The site on this bacterial Knr4/Smi1-like domain-containing protein posed a mixed chemical problem. It combined a run of acidic side chains with polar loops, exposed aromatic rings and a small hydrophobic patch. Any binder had to pay for stripping water from the charged and polar groups while also fitting the nonpolar ones. All structures and binding effects here were computed rather than measured, and they may be mistaken.

Target sequence: MDLEGNSNMDKNSIVNLLVGLQIATVEEIQGCNENEIKELEKEIGHSFPTMYRTFLLEVGHCAGLLFQGTDIFFGSLKRLTEEANELLEENQESFKLPEDAFVFSMHQGYEFNYFRFSEGENPPVYQYIEGEGDPKIAWDSFSRFLSDGINITSEFIKG

Starting binder sequence: RKKSYRKLFLEALKENLGGILSEEEMKEIVKEDTEKELRIFLDPKKSPEEIIEEVVKKYFEKYGKGEFKPLKIK

Backbone model:
Amino acid sequence: MDLEGNSNMDKNSIVNLLVGLQIATVEEIQGCNENEIKELEKEIGHSFPTMYRTFLLEVGHCAGLLFQGTDIFFGSLKRLTEEANELLEENQESFKLPEDAFVFSMHQGYEFNYFRFSEGENPPVYQYIEGEGDPKIAWDSFSRFLSDGINITSEFIKG
Amino acid sequence: RKKSYRKLFLEALKENLGGILSEEEMKEIVKEDTEKELRIFLDPKKSPEEIIEEVVKKYFEKYGKGEFKPLKIK
């Protein structure tokens, strides 16, 4: 998928890709507005990386079949870092999230992904999976995480 | 907060197949199915319990004995 690149800021590039791959119709896609993103940034005390902000602006509320079953959309985001800490504690993990971590996805109570605000505008993505040890970098950038999610969804639709 | 889907699935497998499959076999089923078939396109109209029951029923029909036990809240 062609989301690779540090400066891929073309308007609606994620939207157009999802529609072209039949992952979503235009009516099934809703991005966040600037005000709600800024409000969240104020609450967390950090500005989002550019690539993640682009994700929120284009598809932050819903994206058809993309990430169905995963808490990754705007309505969930405020609780995910706390939920991740609770999961680590429940599982008696010695690992602690870095202070600058932002947990942006939680899948069905057993897997979460995060990036660190200190790691750039297209940061690496760390993944924790229950029972599989400490989190590790699973994608070397947020755009690769997103491309991978889109590719997996597209292949599943093809059957 | 949602209960771990993997823990819920493992509990249902133990309840229905615990004397037939080993714990290691059931853990491997949970890992493989949640990484593949159950990862994508979870039906938003069904609860986690309903989805897990459907999958566990398939394994029960293949390996199980006696009467299928619906998912319990414990």

The starting minibinder met the acidic surface with its basic N-terminus and helix 1, and reached toward target F156 with the loop after helix 2. Each round mutated the best binder so far, called the parent.

## Round 1: F41Q

F41Q was predicted to be neutral, so the parent stayed. In the binder's loop, F41 had rested on target F156, whereas Q41 hydrogen-bonded to target Q68 through the backbone and lay against G69. Binder L42 took up contact with F156, which may have compensated for the missing ring.

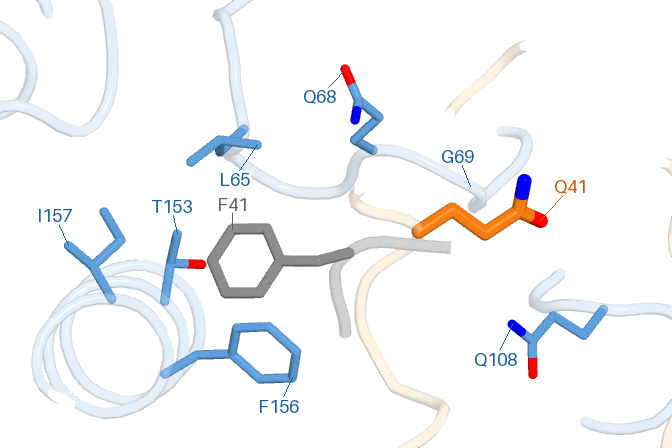
F41Q near target Q68, G69 and F156, with the old side chain gray, the new one orange and target residues blue. These views use one predicted model apiece and draw its polar contacts as dashes; the discussion ignores those that don't recur across predictions.

## Round 2: R1I+K7R+F41Y

With R1I+K7R+F41Y, predicted binding was much weaker. Binder R1 had formed salt bridges with target E86 and E90, and K7, in helix 1, with E90 and E130. The variant could not be placed reliably. Losing the charge at position 1 was a plausible cause, though no mutation was tested alone.

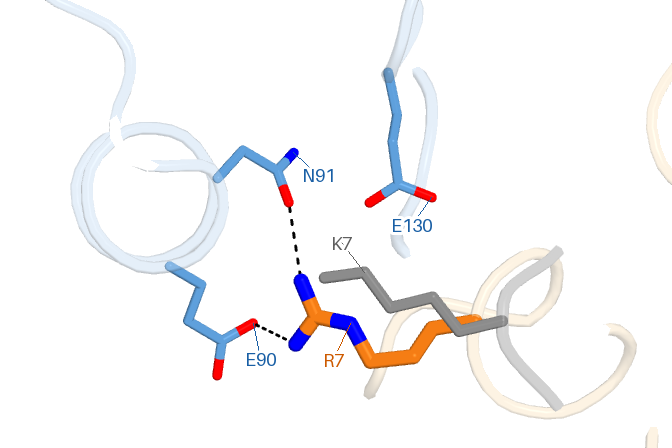
K7R beside target E90, N91 and E130.

## Round 3: K31V+I40L+L42T

K31V+I40L+L42T was less likely to bind, by the model. In the loop, L40 kept target F156 but lost I152, and T42 only grazed Q68, G69 and Q108, where leucine had made firmer contacts. Position 31, in helix 2, had been marginal already. Looser loop packing may have been the cost.

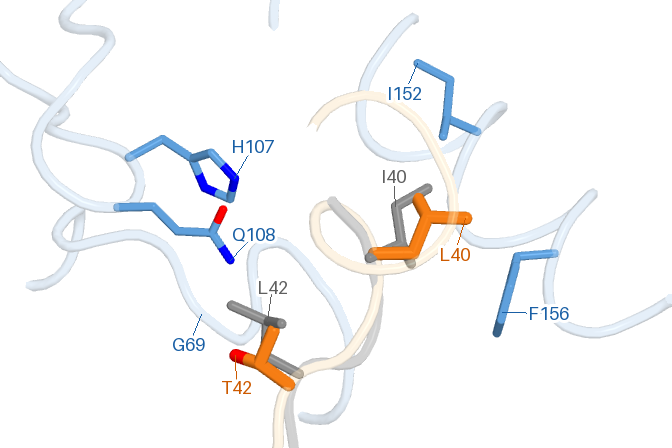
L42T and I40L near target G69, Q108, I152 and F156.

## Round 4: L42P

L42P was predicted to be beneficial and became the parent. Proline gave up the backbone hydrogen bond to target Q68 and made little contact itself. Elsewhere, binder R6 gained a hydrogen bond to the target E130 backbone, E37 gained one to H107, and L38 settled on Y110. Proline restricts the backbone, so it may have helped by positioning its neighbors.

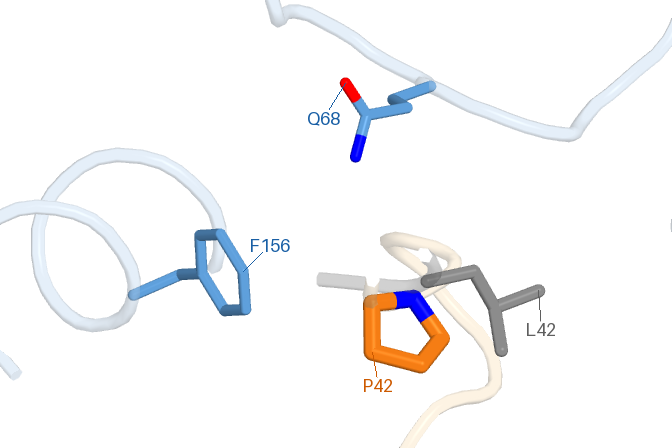
L42P near target Q68 and F156, with the old binder laid onto the new pose.

## Round 5: R6Y

R6Y was predicted to be strongly deleterious. This helix 1 arginine had lain against target Y110 while forming a salt bridge with E132 and a hydrogen bond to the E130 backbone. Tyrosine kept the packing but neither polar interaction, suggesting that covering the surface could not replace a charged hydrogen-bond donor.

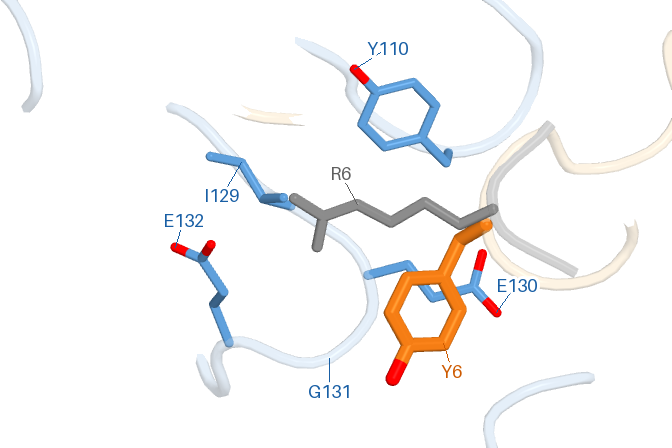
R6Y among target Y110, E130, G131 and E132.

## Round 6: K3E+I40V+P44I

Predicted binding was essentially unchanged by K3E+I40V+P44I, which was not kept. Position 3 only brushed target Q108 and G109 with either charge. V40 lost target Q68 but held T153 and F156, and I44 touched Q68 as proline had. These loop positions seemed to allow some latitude.

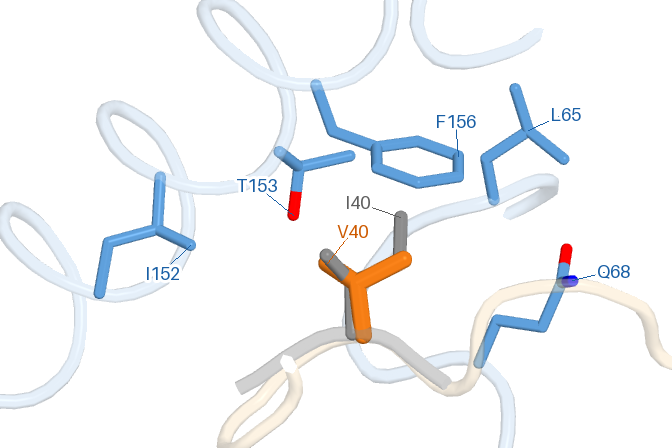
I40V near target Q68, T153 and F156.

## Round 7: K31Y+E35F+P44A

By the model, K31Y+E35F+P44A was far less likely to bind. Helix 2 residues K31 and E35 had sat near target E132, and P44 against Q68. Removing the like-charge pairing of E35 might have seemed attractive, but no dependable complex emerged, and the old contacts did not explain why.

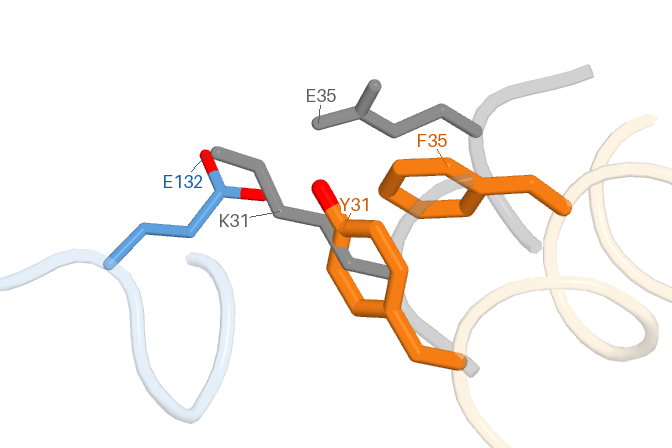
E35F and K31Y near target E132.

## Round 8: E23D+R39K+F41Y

E23D+R39K+F41Y gave stronger predicted binding and was carried forward. Position 23 stayed off the interface. K39 kept target I152 but lost arginine's links to E111 and N113, while Y41 lay on G69 and Q108 without the Q68 hydrogen bonds that F41 had made in the parent. Binder E37 now hydrogen-bonded to both target H107 and Y110, which may have outweighed those losses. No single mutation could be credited.

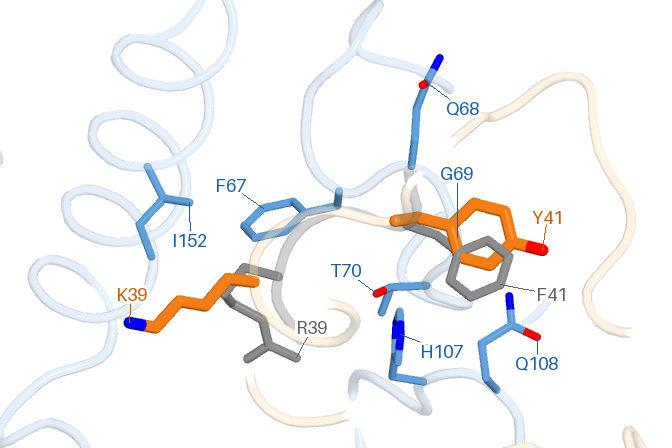
R39K and F41Y near target Q68, G69, Q108 and I152.

## Round 9: R1Y+T34F+L38Y

The model rated R1Y+T34F+L38Y as highly deleterious and found no trustworthy pose. The mutations removed R1's salt bridges to target E86 and E90, and put rings where T34 had met target Y110 and L38 had met H107 and E111. Lost charge or crowding could each have contributed.

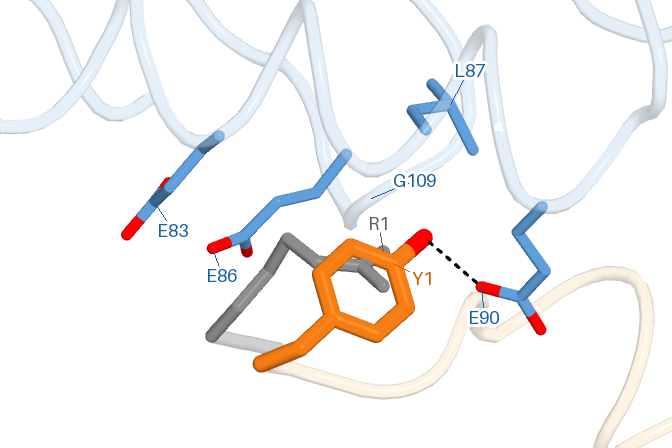
R1Y beside target E83, E86, L87 and E90.

## Round 10: Y5F+L38R+Y41S

Predicted binding was weaker for Y5F+L38R+Y41S. In helix 1, F5 kept its backbone hydrogen bond to target Q108 and its packing on Y110. R38 added a salt bridge to target E111, and S41 exchanged G69 and Q108 for Q68 and F156. However, binder T34 came away from Y110, so the new polar contacts may have come at the expense of helix 2's fit.

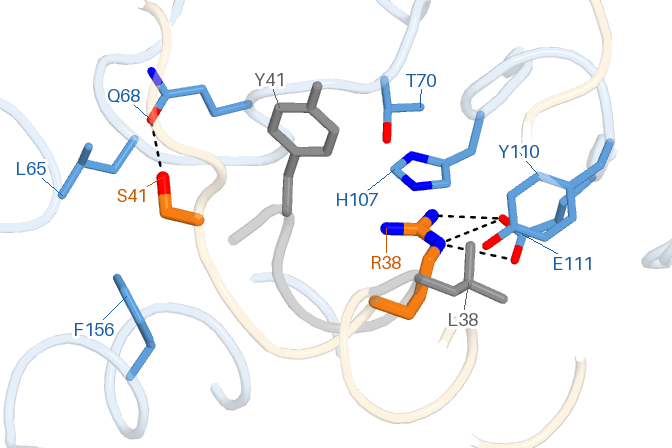
L38R and Y41S near target Q68, H107, E111 and F156.

## Round 11: T34M

T34M alone made the binder much less likely to bind, by the model. Methionine still touched target Y110, but the backbone hydrogen bond to it disappeared. Binder Y5 also lost Y110, and E37 lost H107. The longer side chain probably disturbed the way both helices sat around that target ring.

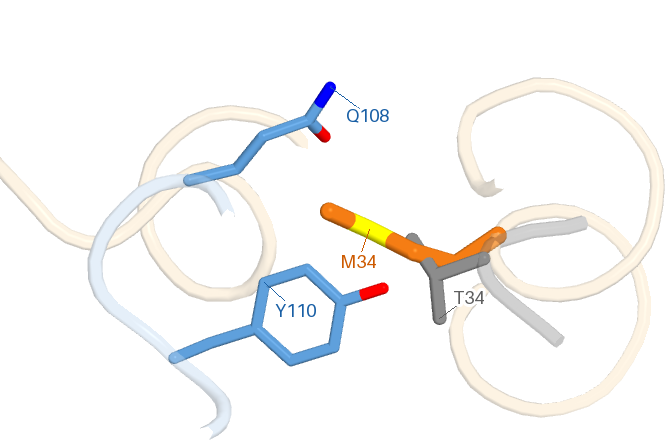
T34M beside target Q108 and Y110.

## Round 12: K3Y+E37T+Y41N

K3Y+E37T+Y41N brought a large drop in predicted binding. Position 3 remained peripheral, but neither T37 nor N41 held any consistent contact, where their predecessors had engaged target H107, Y110, G69 and Q108. Salt bridges from binder R1 to target E86 and K2 to D71 also vanished, suggesting a widespread loosening.

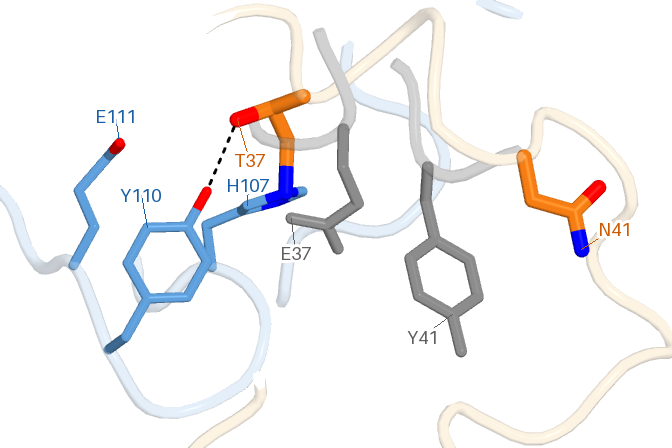
Y41N and E37T with target H107, Y110 and E111, the old binder laid onto the new pose.

## Round 13: Y5F+E37Y+S47P

Y5F+E37Y+S47P was predicted to be deleterious. F5 kept its hold on target Y110 and the Q108 backbone, Y37 lost glutamate's hydrogen bonds to H107 and Y110, and loop position 47 stayed clear of the target. Binder T34 also left Y110. New contacts from K39 and Y41 apparently did not make up the difference.

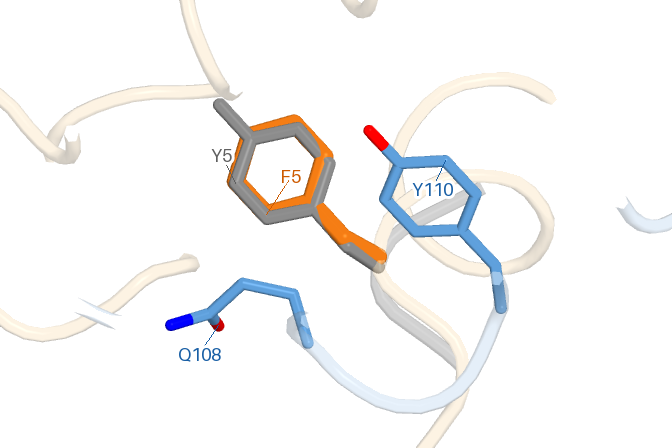
Y5F beside target Q108 and Y110.

## Round 14: E37D

E37D weakened predicted binding. At the end of helix 2, glutamate had hydrogen-bonded to target H107 and Y110, whereas aspartate managed only a backbone hydrogen bond to H107. The charge was the same, so shorter reach was the likely problem in this parent.

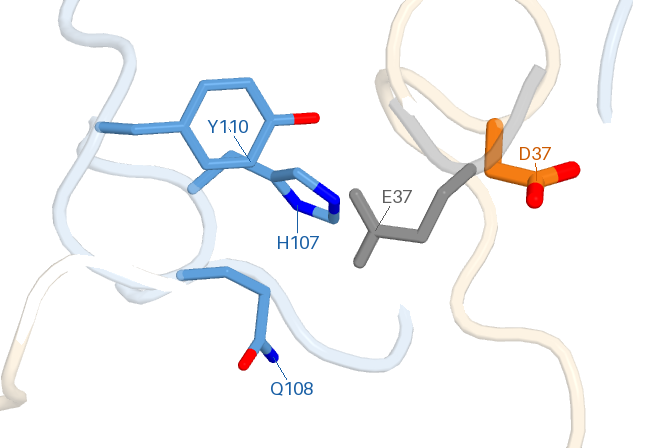
E37D near target H107, Q108 and Y110.

## Round 15: K3T+T34F+E37H

K3T+T34F+E37H was much less likely to bind, by the model, and its placement was too uncertain to read contacts from. K3 had contributed little, but T34 and E37 had both engaged target Y110. The result fitted a limit on bulk at position 34 without isolating it.

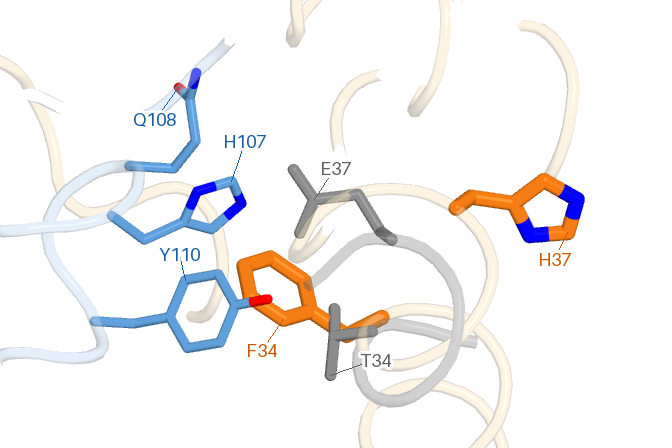
E37H and T34F near target H107, Q108 and Y110, with the variant laid onto the earlier design's pose.

## Round 16: R6A+E35Y+L38K

For R6A+E35Y+L38K, predicted binding was far weaker, with no credible pose. Alanine could not reproduce R6's interactions with target Y110, E130 and E132, making it a natural suspect after round 5. The changes at E35, near target E132, and L38, against H107 and E111, could also have mattered.

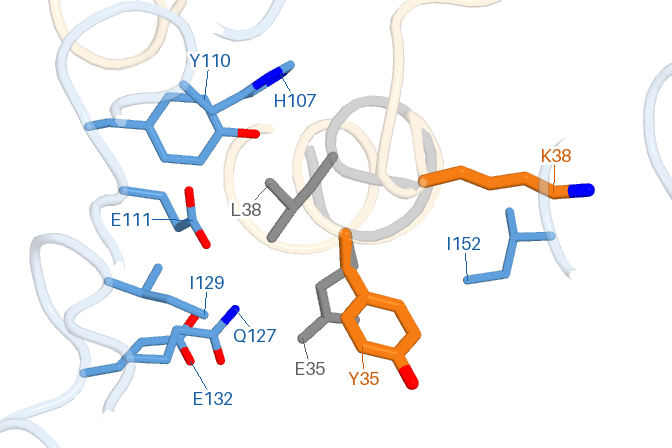
L38K and E35Y near target H107, E111 and E132, with the variant laid onto the earlier design's pose.

## Round 17: Y5F+E37Y+L38F

Y5F+E37Y+L38F was more likely to bind, by the model, and became the parent. F5 and Y37 behaved as in round 13, while F38 traded packing on target H107 and E111 for a backbone hydrogen bond to H107. Binder T34 lost its hydrogen bond but stayed on Y110, and K2, K31 and I40 gained contact with target Q108, E132 and T153, respectively. The contrast with round 13 pointed toward L38F, although that variant had also carried S47P.

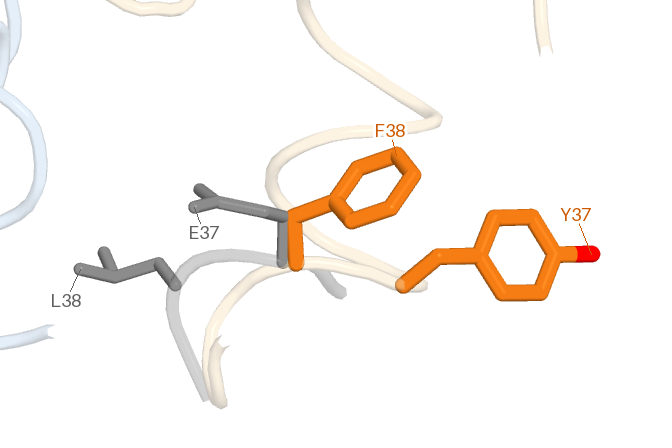
L38F and E37Y, with the old binder laid onto the new pose and no target residue close enough to draw.

## Round 18: K2R+L10I+I73V

The predicted effect of K2R+L10I+I73V was neutral, and the parent was retained. R2 matched lysine's salt bridge to target D71 and its contact with Q108, while positions 10 and 73 stayed off the interface. Either basic residue appeared to serve at position 2.

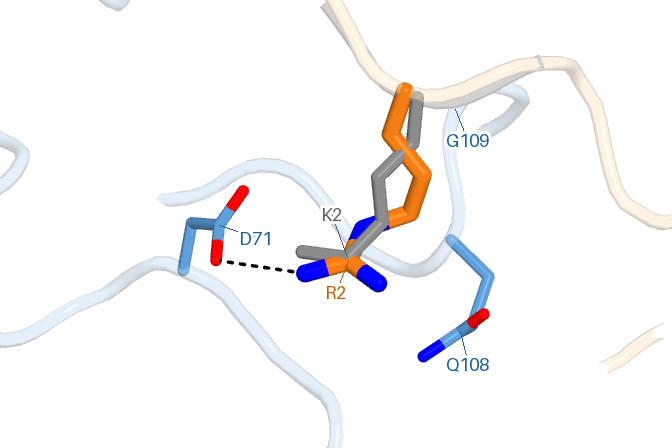
K2R near target D71, Q108 and G109.

## Round 19: K7Y

K7Y was predicted to be severely deleterious, leaving no reliable binding pose. Lysine had bridged target E90 and E130 and hydrogen-bonded to N91. An uncharged ring was probably unable to satisfy that acidic cluster.

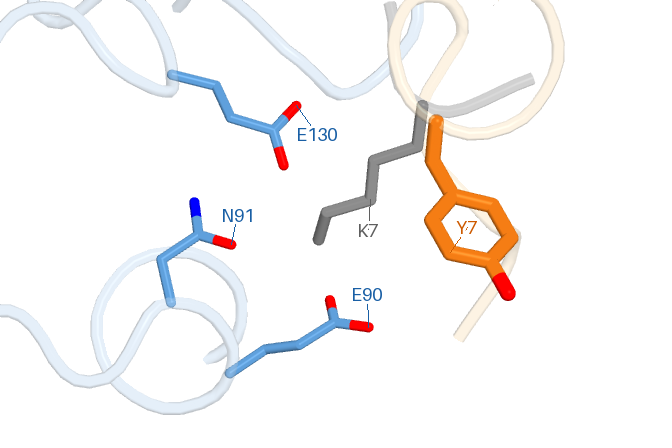
K7Y beside target E90, N91 and E130.

## What the predictions favored

The best design was the round 17 variant, carrying Y5F+E23D+E37Y+L38F+R39K+F41Y+L42P. Its modelled interface was confident, and its predicted binding was much stronger than at the start.

Final binder sequence: RKKSFRKLFLEALKENLGGILSDEEMKEIVKEDTEKYFKIYPDPKKSPEEIIEEVVKKYFEKYGKGEFKPLKIK

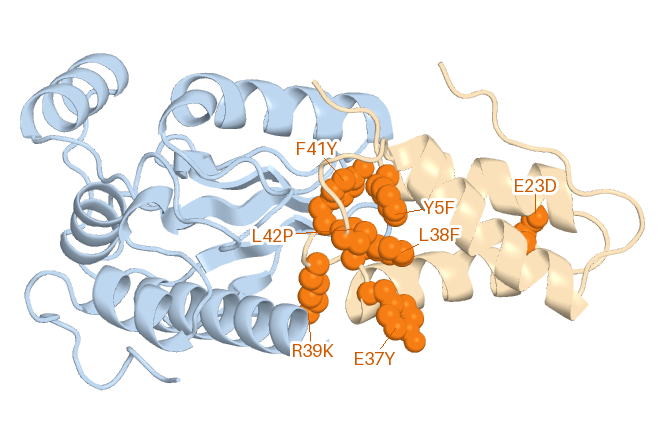
The final complex, with the target pale blue, the binder pale orange and side chains that differ from the start as orange spheres.

The predictions favored basic side chains facing the target's acids: binder R1 at E86 and E90, K2 or R2 at D71, R6 at E132, and K7 between E90 and E130. Single mutations supported this most clearly at positions 6 and 7. Target Y110 was best served by an aromatic residue at binder position 5 and a compact threonine at 34, though the hydrogen bond from 34 was dispensable.

In the binder's loop, the model favored a branched hydrophobic residue at 40 against target I152, T153 and F156, and proline at 42. Backbone hydrogen bonds from F38 to target H107 and Y41 to Q68 completed the site, although those residues arrived only in combinations. Glutamate at 37 beat aspartate but was not essential. The changes to avoid, by these predictions, were replacing the basic anchors with uncharged residues, adding bulk at 34, and gaining a local contact while loosening the fit around target Y110.